A tyrosine on one of the target's β-strands offers a binder both an aromatic face and a hydroxyl group. The target is a bacterial Cupin 2 conserved barrel domain-containing protein, possibly a single domain of it, and the binder is an 86-residue minibinder. All structures and binding outcomes here are computed predictions, not measurements.

Target sequence: MEENYQPPQQVEKGPGMTWRRHESGDFIDWHIAPRKQYLITLSGQVEIGLGDGTVFTLGAGDAMLAEDLTGQGHTTKAVGPEPRISVAIPVE

Starting binder: QLSPEQIRALVRAAARLFARGRFYALTERGRMRPEEFDRSEVEAIRAGGSSFPTSLANRAVRELYEVLRRNLGDEEIREIVERAFQ

A model of the two together, with the target as the first chain:
């Protein structure tokens, strides 16, 4: 089984939107956005780690436009008592 | 395709987002920039119906609306906007 920076399991695929589930504690180390996309958190929480050491926490109803297509990228860590459920919606 | 349950969850989250007027951009330079959301832009989206609004001042809000519009149906978009005004 391949272990990489993608979510552990991709349950659903649809045209233009990807449903994502990450268990609390799941960590994805430094990576760039695979494409310009909006990420809307539906439930749970995620910590987005940046190159300058700052961390932003996004929860239900928060959106992030990911444009870091090159460079250091960011980290993600699902936090809190619930799994993080999110939808990725590519712009292009 | 997302399931009907997944779409309903997305609609609720998007309505919450538009009601709070808050989202974030992770820029090419690796900075997180909060985006202000003017509620008049939600009104412009609602007034446009099935048309994409091209006059919104905040380009990130306009782009998000266009992306949602392309991926959801007119009914879901209408519900998002209506819930945001509740």
């Amino acid at each position: 089984m391949e272990e990489n920076y993608q979510p552990p399991q991709q349950v659903e695929k649809g045209p233009g939107m990807t449903w994502r589930r990450h268990e609390s504690g799941d960590f994805i180390d430094w990576h760039i956005a695979p494409r310009k996309q909006y990420l809307i958190t539906l439930s749970g929480q995620v910590e987005i780690g940046l190159g300058d050491g700052t961390v932003f926490t996004l929860g239900a109803g928060d959106a992030m436009l990911a444009e870091d297509l090159t460079g250091q990228g960011h980290t993600t860590k699902a936090v809190g008592p619930e799994p993080r459920i999110s939808v990725a919606i590519p712009v292009e | 395709q997302l399931s009907p349950e997944q779409i309903r969850a997305l609609v609720r989250a998007a309505a919450r987002l538009f009601a709070r007027g808050r989202f974030y951009a992770l820029t090419e330079r690796g900075r997180m920039r909060p985006e202000e959301f003017d509620r008049s832009e939600v009104e412009a989206i609602r007034a446009g119906g099935s048309s994409f609004p091209t006059s919104l001042a905040n380009r990130a809000v306009r782009e998000l609306y266009e992306v949602l519009r392309r991926n959801l149906g007119d009914e879901e978009i209408r519900e998002i906007v209506e819930r945001a005004f509740q």

In the starting model, the binder's first strand pairs with the target backbone at Ala63 and Leu65. Its first helix lies along target Trp19, Leu42 and Gly61, and its third helix meets the tyrosine, Tyr38. Every change is made to the binder and judged against the incumbent, the best design so far.

Trial 1 makes Thr27Asp/Val67Ile/Ile80Val, and the predicted call is better. In the third helix, Val67 touches target Ile89 and Val91, whereas the longer Ile67 bridges Ile89 and Tyr38. Position 27 only grazes target Glu67 and Asp68 in either form, and position 80 makes no lasting contact. Added nonpolar surface against Tyr38 is a plausible cause, though it is not isolated. All three changes carry forward.

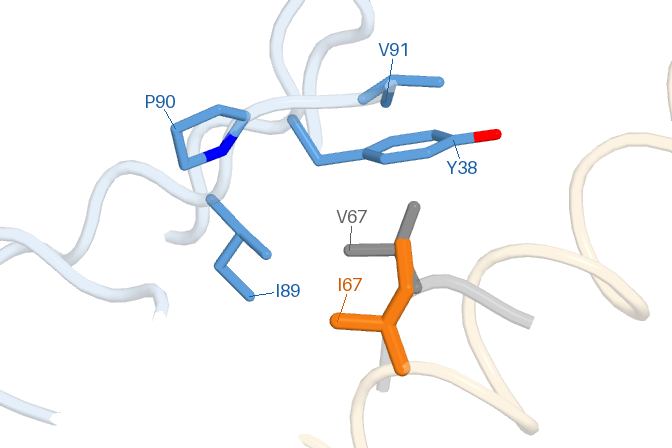
Val67Ile near target Tyr38, Ile89 and Val91, with the old side chain gray, the new one orange and target residues blue. Here and below, any dashes link polar atoms that lie close in one sampled model; only those that persist from model to model count as bonds in the text.

In trial 2, Ala13Ser/Leu26Ala/Asn71Asp is likely a large setback for binding. The variant cannot be placed reliably, so only the old contacts offer clues. Leu26, on the pairing strand, lies against target Met64, Asp68 and His74, and alanine would leave much of that space empty. Ser13 would put a hydroxyl beside target Leu42, and Asp71 a charge beside Met17. The incumbent stays.

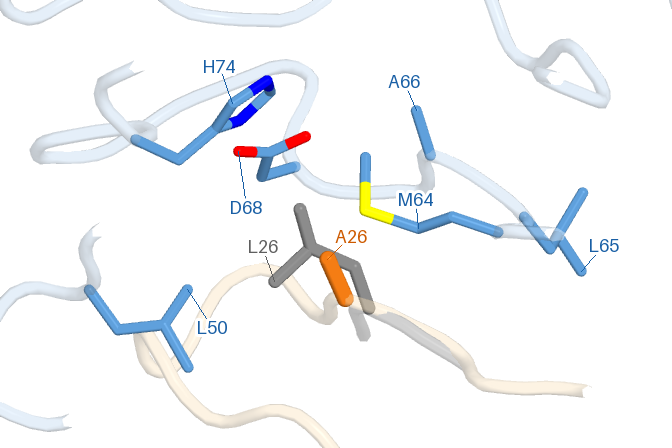
Leu26Ala with target Met64, Asp68 and His74.

With Leu17Phe/Asn71Ala in trial 3, affinity will probably increase. In the first helix, Leu17 touches target Ala63, while Phe17 also covers Gly61; such small residues can leave room for a ring. Ala71 largely withdraws from target Met17. Elsewhere, binder Phe23 and Ala60 gain contact with Tyr38, and Pro34 with target Phe56, suggesting a closer overall fit. The pair joins the incumbent.

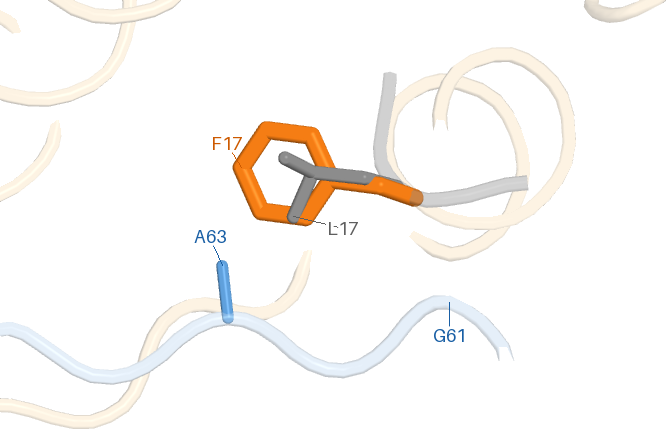
Leu17Phe beside target Gly61 and Ala63.

All told, the Leu2Phe/Leu10Val variant of trial 4 is predicted to bind about as well as the incumbent. Leu2, in the N-terminal loop, touches target Trp19, and Phe2 extends this to Lys13 through Pro15, Met17 and Val87. The shorter Val10 keeps Met17 but loses Trp19, and binder Phe23 leaves Tyr38. Gains and losses may cancel, or the loop contacts may be worth little. Neither change is kept.

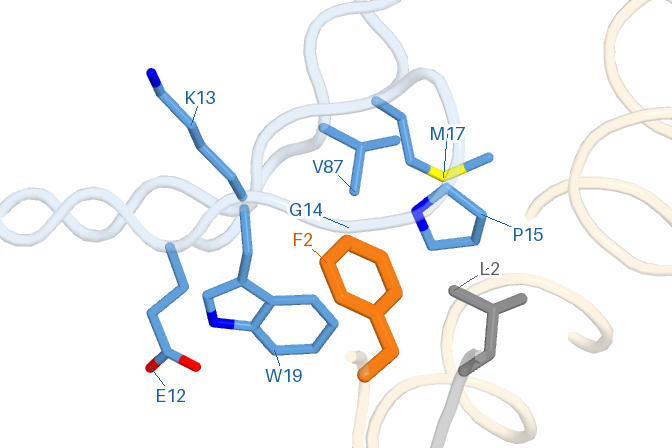
Leu2Phe among target Lys13, Pro15, Met17, Trp19 and Val87.

Trial 5 makes Phe17Leu/Ala60Ile/Val80Ile, and the predicted call is far worse. Leu17 retains the ring's partners, and position 80 remains away from the interface. Ile60, like the alanine, touches target Tyr38, but the binder's strand loses contacts: Phe23 with Tyr38, and Tyr24 with Phe56 and Asp62. A branched residue at 60 may wedge the surfaces apart, although the two reversions could contribute. The incumbent is unchanged.

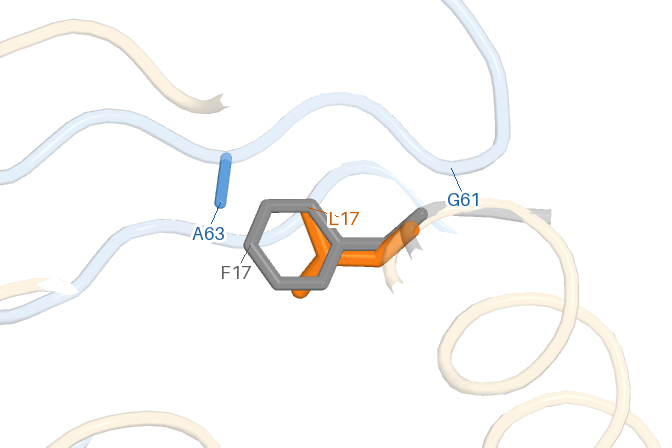
Phe17Leu beside target Gly61 and Ala63.

In trial 6, Met32Tyr/Ala60Trp/Ile67Val is likely a setback. Met32, on the binder's second strand, fits among target Ile48, Phe56 and Met64. Tyr32 keeps Phe56 but trades the others for Leu50 and Thr54, suggesting that a rigid ring cannot follow methionine into this hydrophobic patch. Trp60 makes a backbone hydrogen bond to Tyr38 and reaches target Leu65, while Val67 gives up Tyr38. The set is dropped.

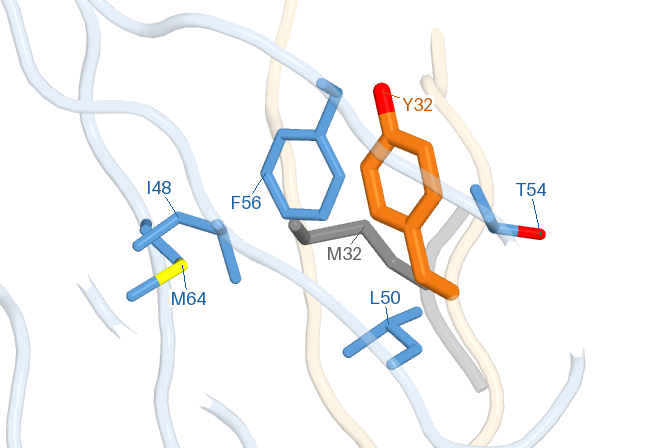
Met32Tyr with target Ile48, Leu50, Thr54, Phe56 and Met64.

With Ala13Leu/Arg16His/Asp27Lys in trial 7, affinity will probably fall sharply. No dependable bound arrangement emerges. In the incumbent, Ala13 sits against target Leu42, where leucine may be too bulky. Arg16 hydrogen-bonds to the backbone of target Ala60, which the shorter histidine might not reach. Lys27 would seem to suit the nearby target Glu67 and Asp68, but any benefit is hidden. None of the changes survives.

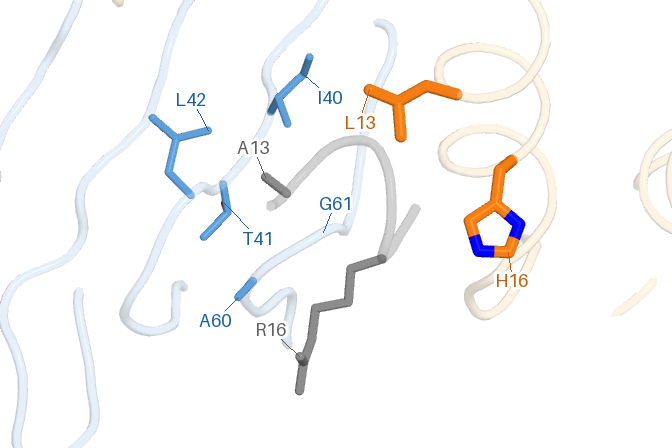
Ala13Leu/Arg16His laid onto the earlier design's pose, near target Leu42, Ala60 and Gly61.

The Gln6Tyr/Glu63Met variant of trial 8 is expected to bind far more weakly. Tyr6, in the first helix, stays against target Trp19 but lacks glutamine's hydrogen bond to Glu12. Binder Glu63 both touches and hydrogen-bonds to Tyr38, whereas Met63 has no lasting partner. The binder shifts, and its Arg20 loses a salt bridge to target Asp62. The lost polar contacts may have held it in register. The incumbent stands.

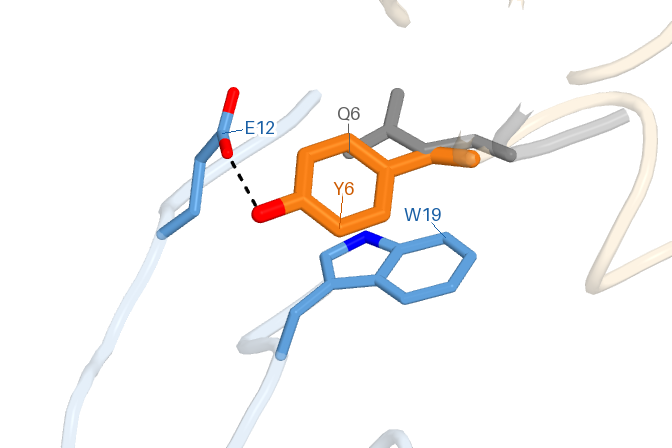
Gln6Tyr with target Glu12 and Trp19.

Trial 9 makes Phe23Met/Ala25Tyr/Val81Leu, and the predicted call is better. On the pairing strand, Met23 keeps phenylalanine's contacts with target Tyr38, Ala63 and Met64 but releases Leu65. Tyr25 now lies against that leucine, which Ala25 only brushed. Binder Ala60 gains a backbone hydrogen bond to Tyr38, and position 81 stays clear of the target. A flexible chain beside a larger ring may fit this surface better, though neither is tested alone. This variant becomes the incumbent.

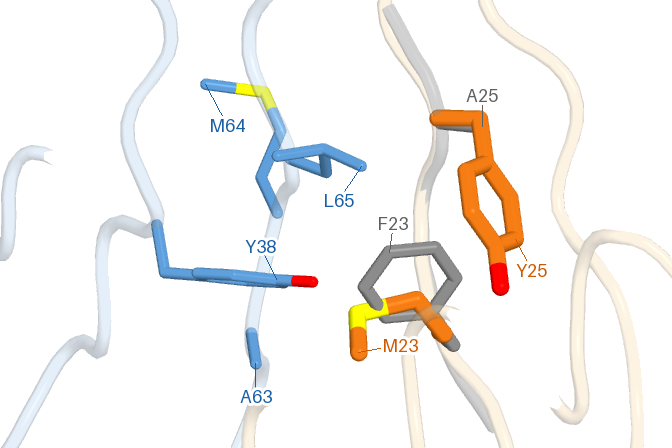
Phe23Met/Ala25Tyr against target Tyr38, Ala63, Met64 and Leu65.

In trial 10, Met23Leu/Asp27Glu/Leu64Trp is likely a major setback. Leu23 has the same partners as methionine, and Glu27 remains peripheral. The visible difference is in the third helix, where Leu64 rests on Tyr38 but Trp64 meets target Ile40 and Ile89 instead. The indole may be too large to sit beside the tyrosine. The changes are discarded.

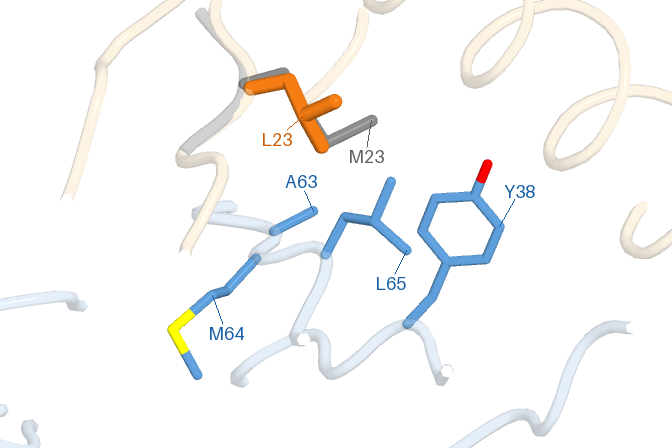
Met23Leu with target Tyr38, Ala63, Met64 and Leu65.

With Ala60Val/Val61Ile in trial 11, affinity will probably decrease. Position 61 has no regular target contact in either form. Val60 still touches Tyr38 but loses the backbone hydrogen bond, and binder Met23 disengages from target Tyr38, Ala63 and Met64. As with isoleucine, extra bulk at 60 appears to disturb the pairing strand's fit. The incumbent is retained.

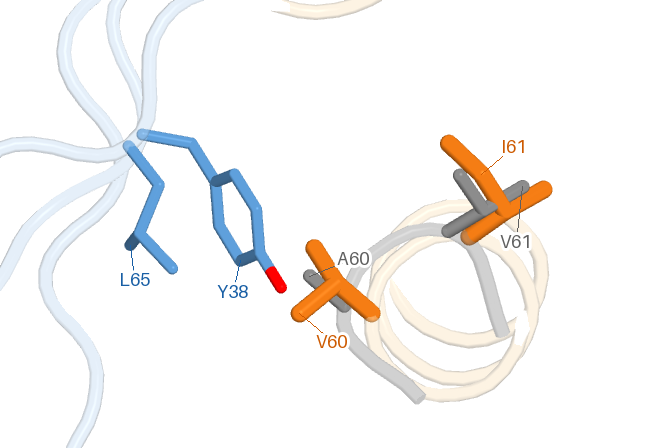
Ala60Val/Val61Ile near target Tyr38 and Leu65.

Overall, the Leu10Asn/Leu26Met/Glu63Pro variant of trial 12 is predicted to bind much more weakly. Met26 preserves leucine's contacts and adds target Leu50 and Ala66. Asn10 trades target Met17 for Leu42, placing an amide in nonpolar surroundings. Pro63 loses the hydrogen bond to Tyr38 and may distort its helix, and the salt bridge from binder Arg20 again disappears. Positions 10 and 63 are thus the likelier causes, and nothing carries forward.

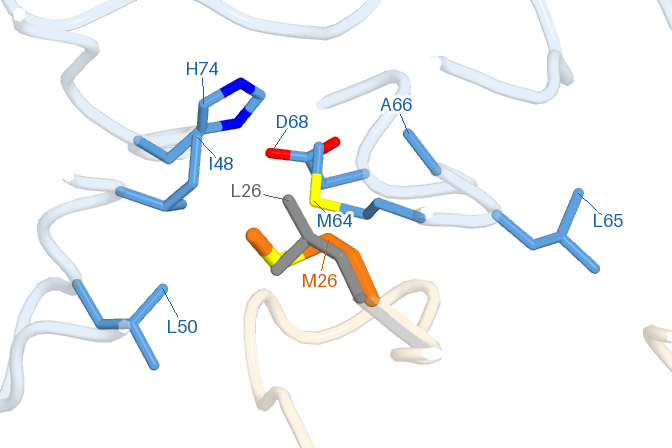
Leu26Met among target Leu50, Met64, Ala66, Asp68 and His74.

Trial 13 makes Gln6Asn/Tyr24Arg/Arg31Tyr, and the predicted call is worse. Tyr24 spreads across target Phe56, Leu58, Asp62, Ala63 and Met64. Arg24 maintains the strand pairing, but otherwise touches only Met64, so the lost aromatic coverage is a likely cost. Asn6 keeps target Trp19 and hydrogen-bonds to Glu12, while Tyr31 merely skims Asp52. The incumbent remains.

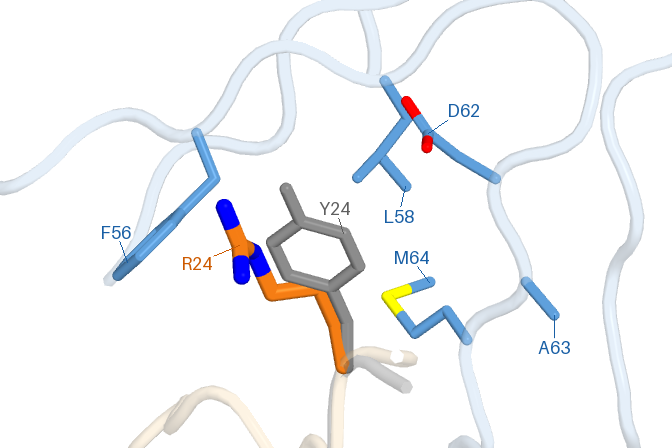
Tyr24Arg with target Phe56, Leu58, Asp62, Ala63 and Met64.

In trial 14, Gly30Val/Met32Trp/Pro34Ile is likely a setback. All three lie on the binder's second strand. Like tyrosine, Trp32 exchanges target Ile48 and Met64 for Leu50 and Thr54. Ile34 loses proline's contact with target Phe56, and Val30 loses glycine's marginal contacts. Larger hydrophobic residues thus seem to fit this patch less well, and they are not adopted.

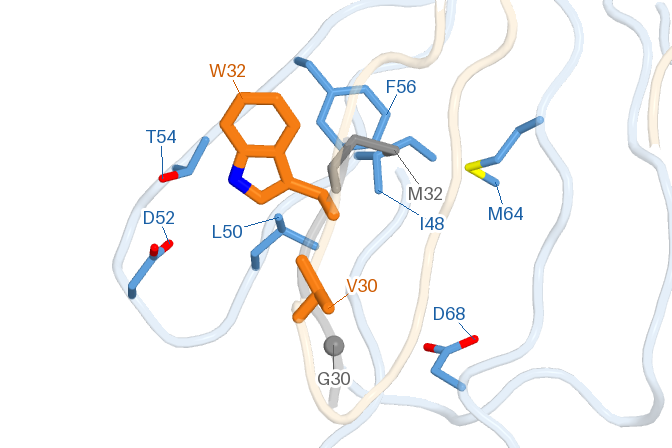
Met32Trp/Gly30Val near target Ile48, Leu50, Thr54, Phe56 and Met64.

With Arg20Phe/Gly30Ala/Arg31Lys in trial 15, affinity will probably decline. Arg20, in the first helix, forms a salt bridge with target Asp62, whereas Phe20 finds no stable partner. Ala30 picks up target Gly73, and Lys31 lightly brushes Leu50. These small additions apparently do not offset the lost charge pair, so the incumbent holds.

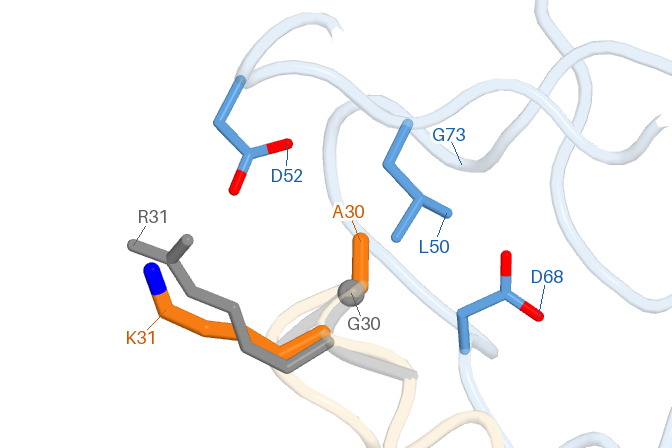
Gly30Ala/Arg31Lys near target Leu50, Asp52, Asp68 and Gly73.

The Leu2Met/Gln6Phe/Leu26Lys variant of trial 16 is expected to bind more weakly. Lys26 keeps leucine's contacts, adding a salt bridge to target Asp68 and a hydrogen bond to His74. However, Met2 loses target Pro15 and Trp19, Phe6 only matches glutamine's contact with Trp19, and binder Met23 leaves target Ala63 and Met64. Partly burying a charge may cost more than its bonds return, but the contacts do not settle the cause. The set is rejected.

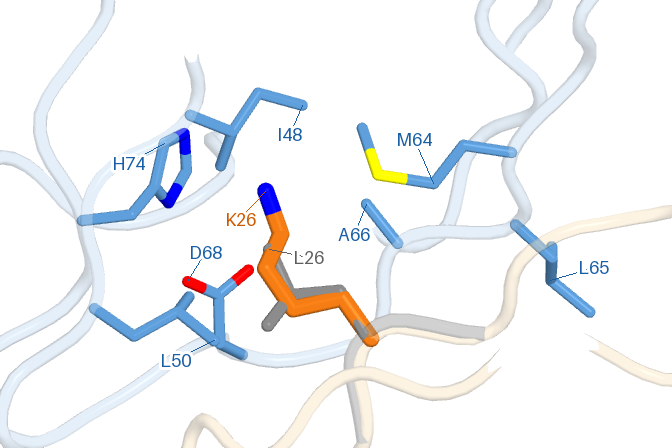
Leu26Lys with target Met64, Ala66, Asp68 and His74.

Trial 17 makes Met32Ala/Ala60Val, and the predicted call is worse. Ala32 keeps target Phe56 but is too short for Ile48 and Met64. Val60 again loses the backbone hydrogen bond to Tyr38, and binder Met23 again loses Tyr38 and Met64. Either change could explain the result, and neither is kept.

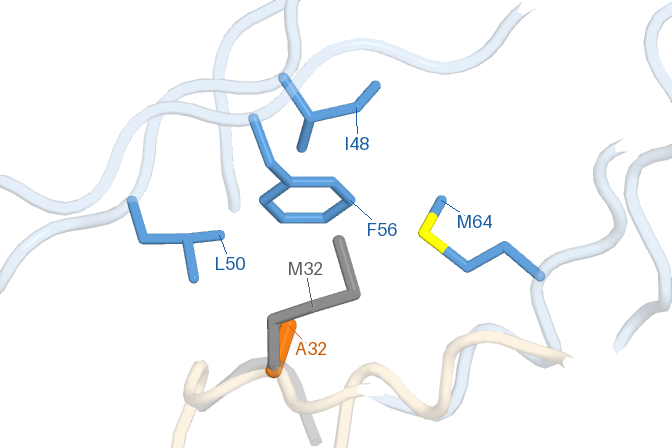
Met32Ala with target Ile48, Leu50, Phe56 and Met64.

The best design is the trial 9 variant, which carries Leu17Phe/Phe23Met/Ala25Tyr/Thr27Asp/Val67Ile/Asn71Ala/Ile80Val/Val81Leu. It is predicted to bind far better than the starting design, with a confidently modelled interface.

Final binder: QLSPEQIRALVRAAARFFARGRMYYLDERGRMRPEEFDRSEVEAIRAGGSSFPTSLANRAVRELYEILRRALGDEEIREVLERAFQ

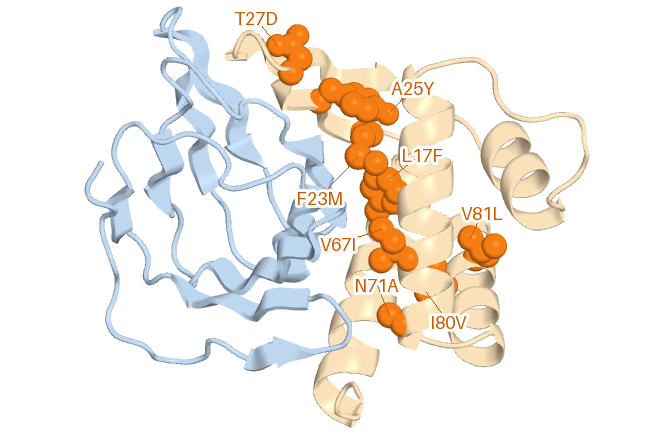
The final complex, with the target pale blue, the binder pale orange and side chains that differ from the start as orange spheres.

Because changes come in groups, the preferences at single positions remain inferences. The predictions favor a binder strand paired with target Ala63, Leu65 and Glu67 and bearing substantial, mostly nonpolar side chains: Met23 toward Tyr38, Tyr24 across Phe56 and Leu58, Tyr25 on Leu65, and Leu26 against Met64 and His74. Beside it, a long, flexible Met32 reaches target Ile48 and Met64, which rings and alanine both miss.

Around target Tyr38, the favored binder helix has a small Ala60, a hydrogen-bonding Glu63, and aliphatic Leu64 and Ile67. Along the first helix, the models favor Leu10 near target Met17 and Trp19, a small Ala13 against Leu42, Arg16 near target Ala60, Phe17 over Ala63, and Arg20 paired with Asp62. They argue against bulk at binder positions 13, 60 and 64, against trimming Leu26, and against giving up the polar contacts of Arg20 and Glu63. Extra contacts from the N-terminal loop bring no evident predicted gain.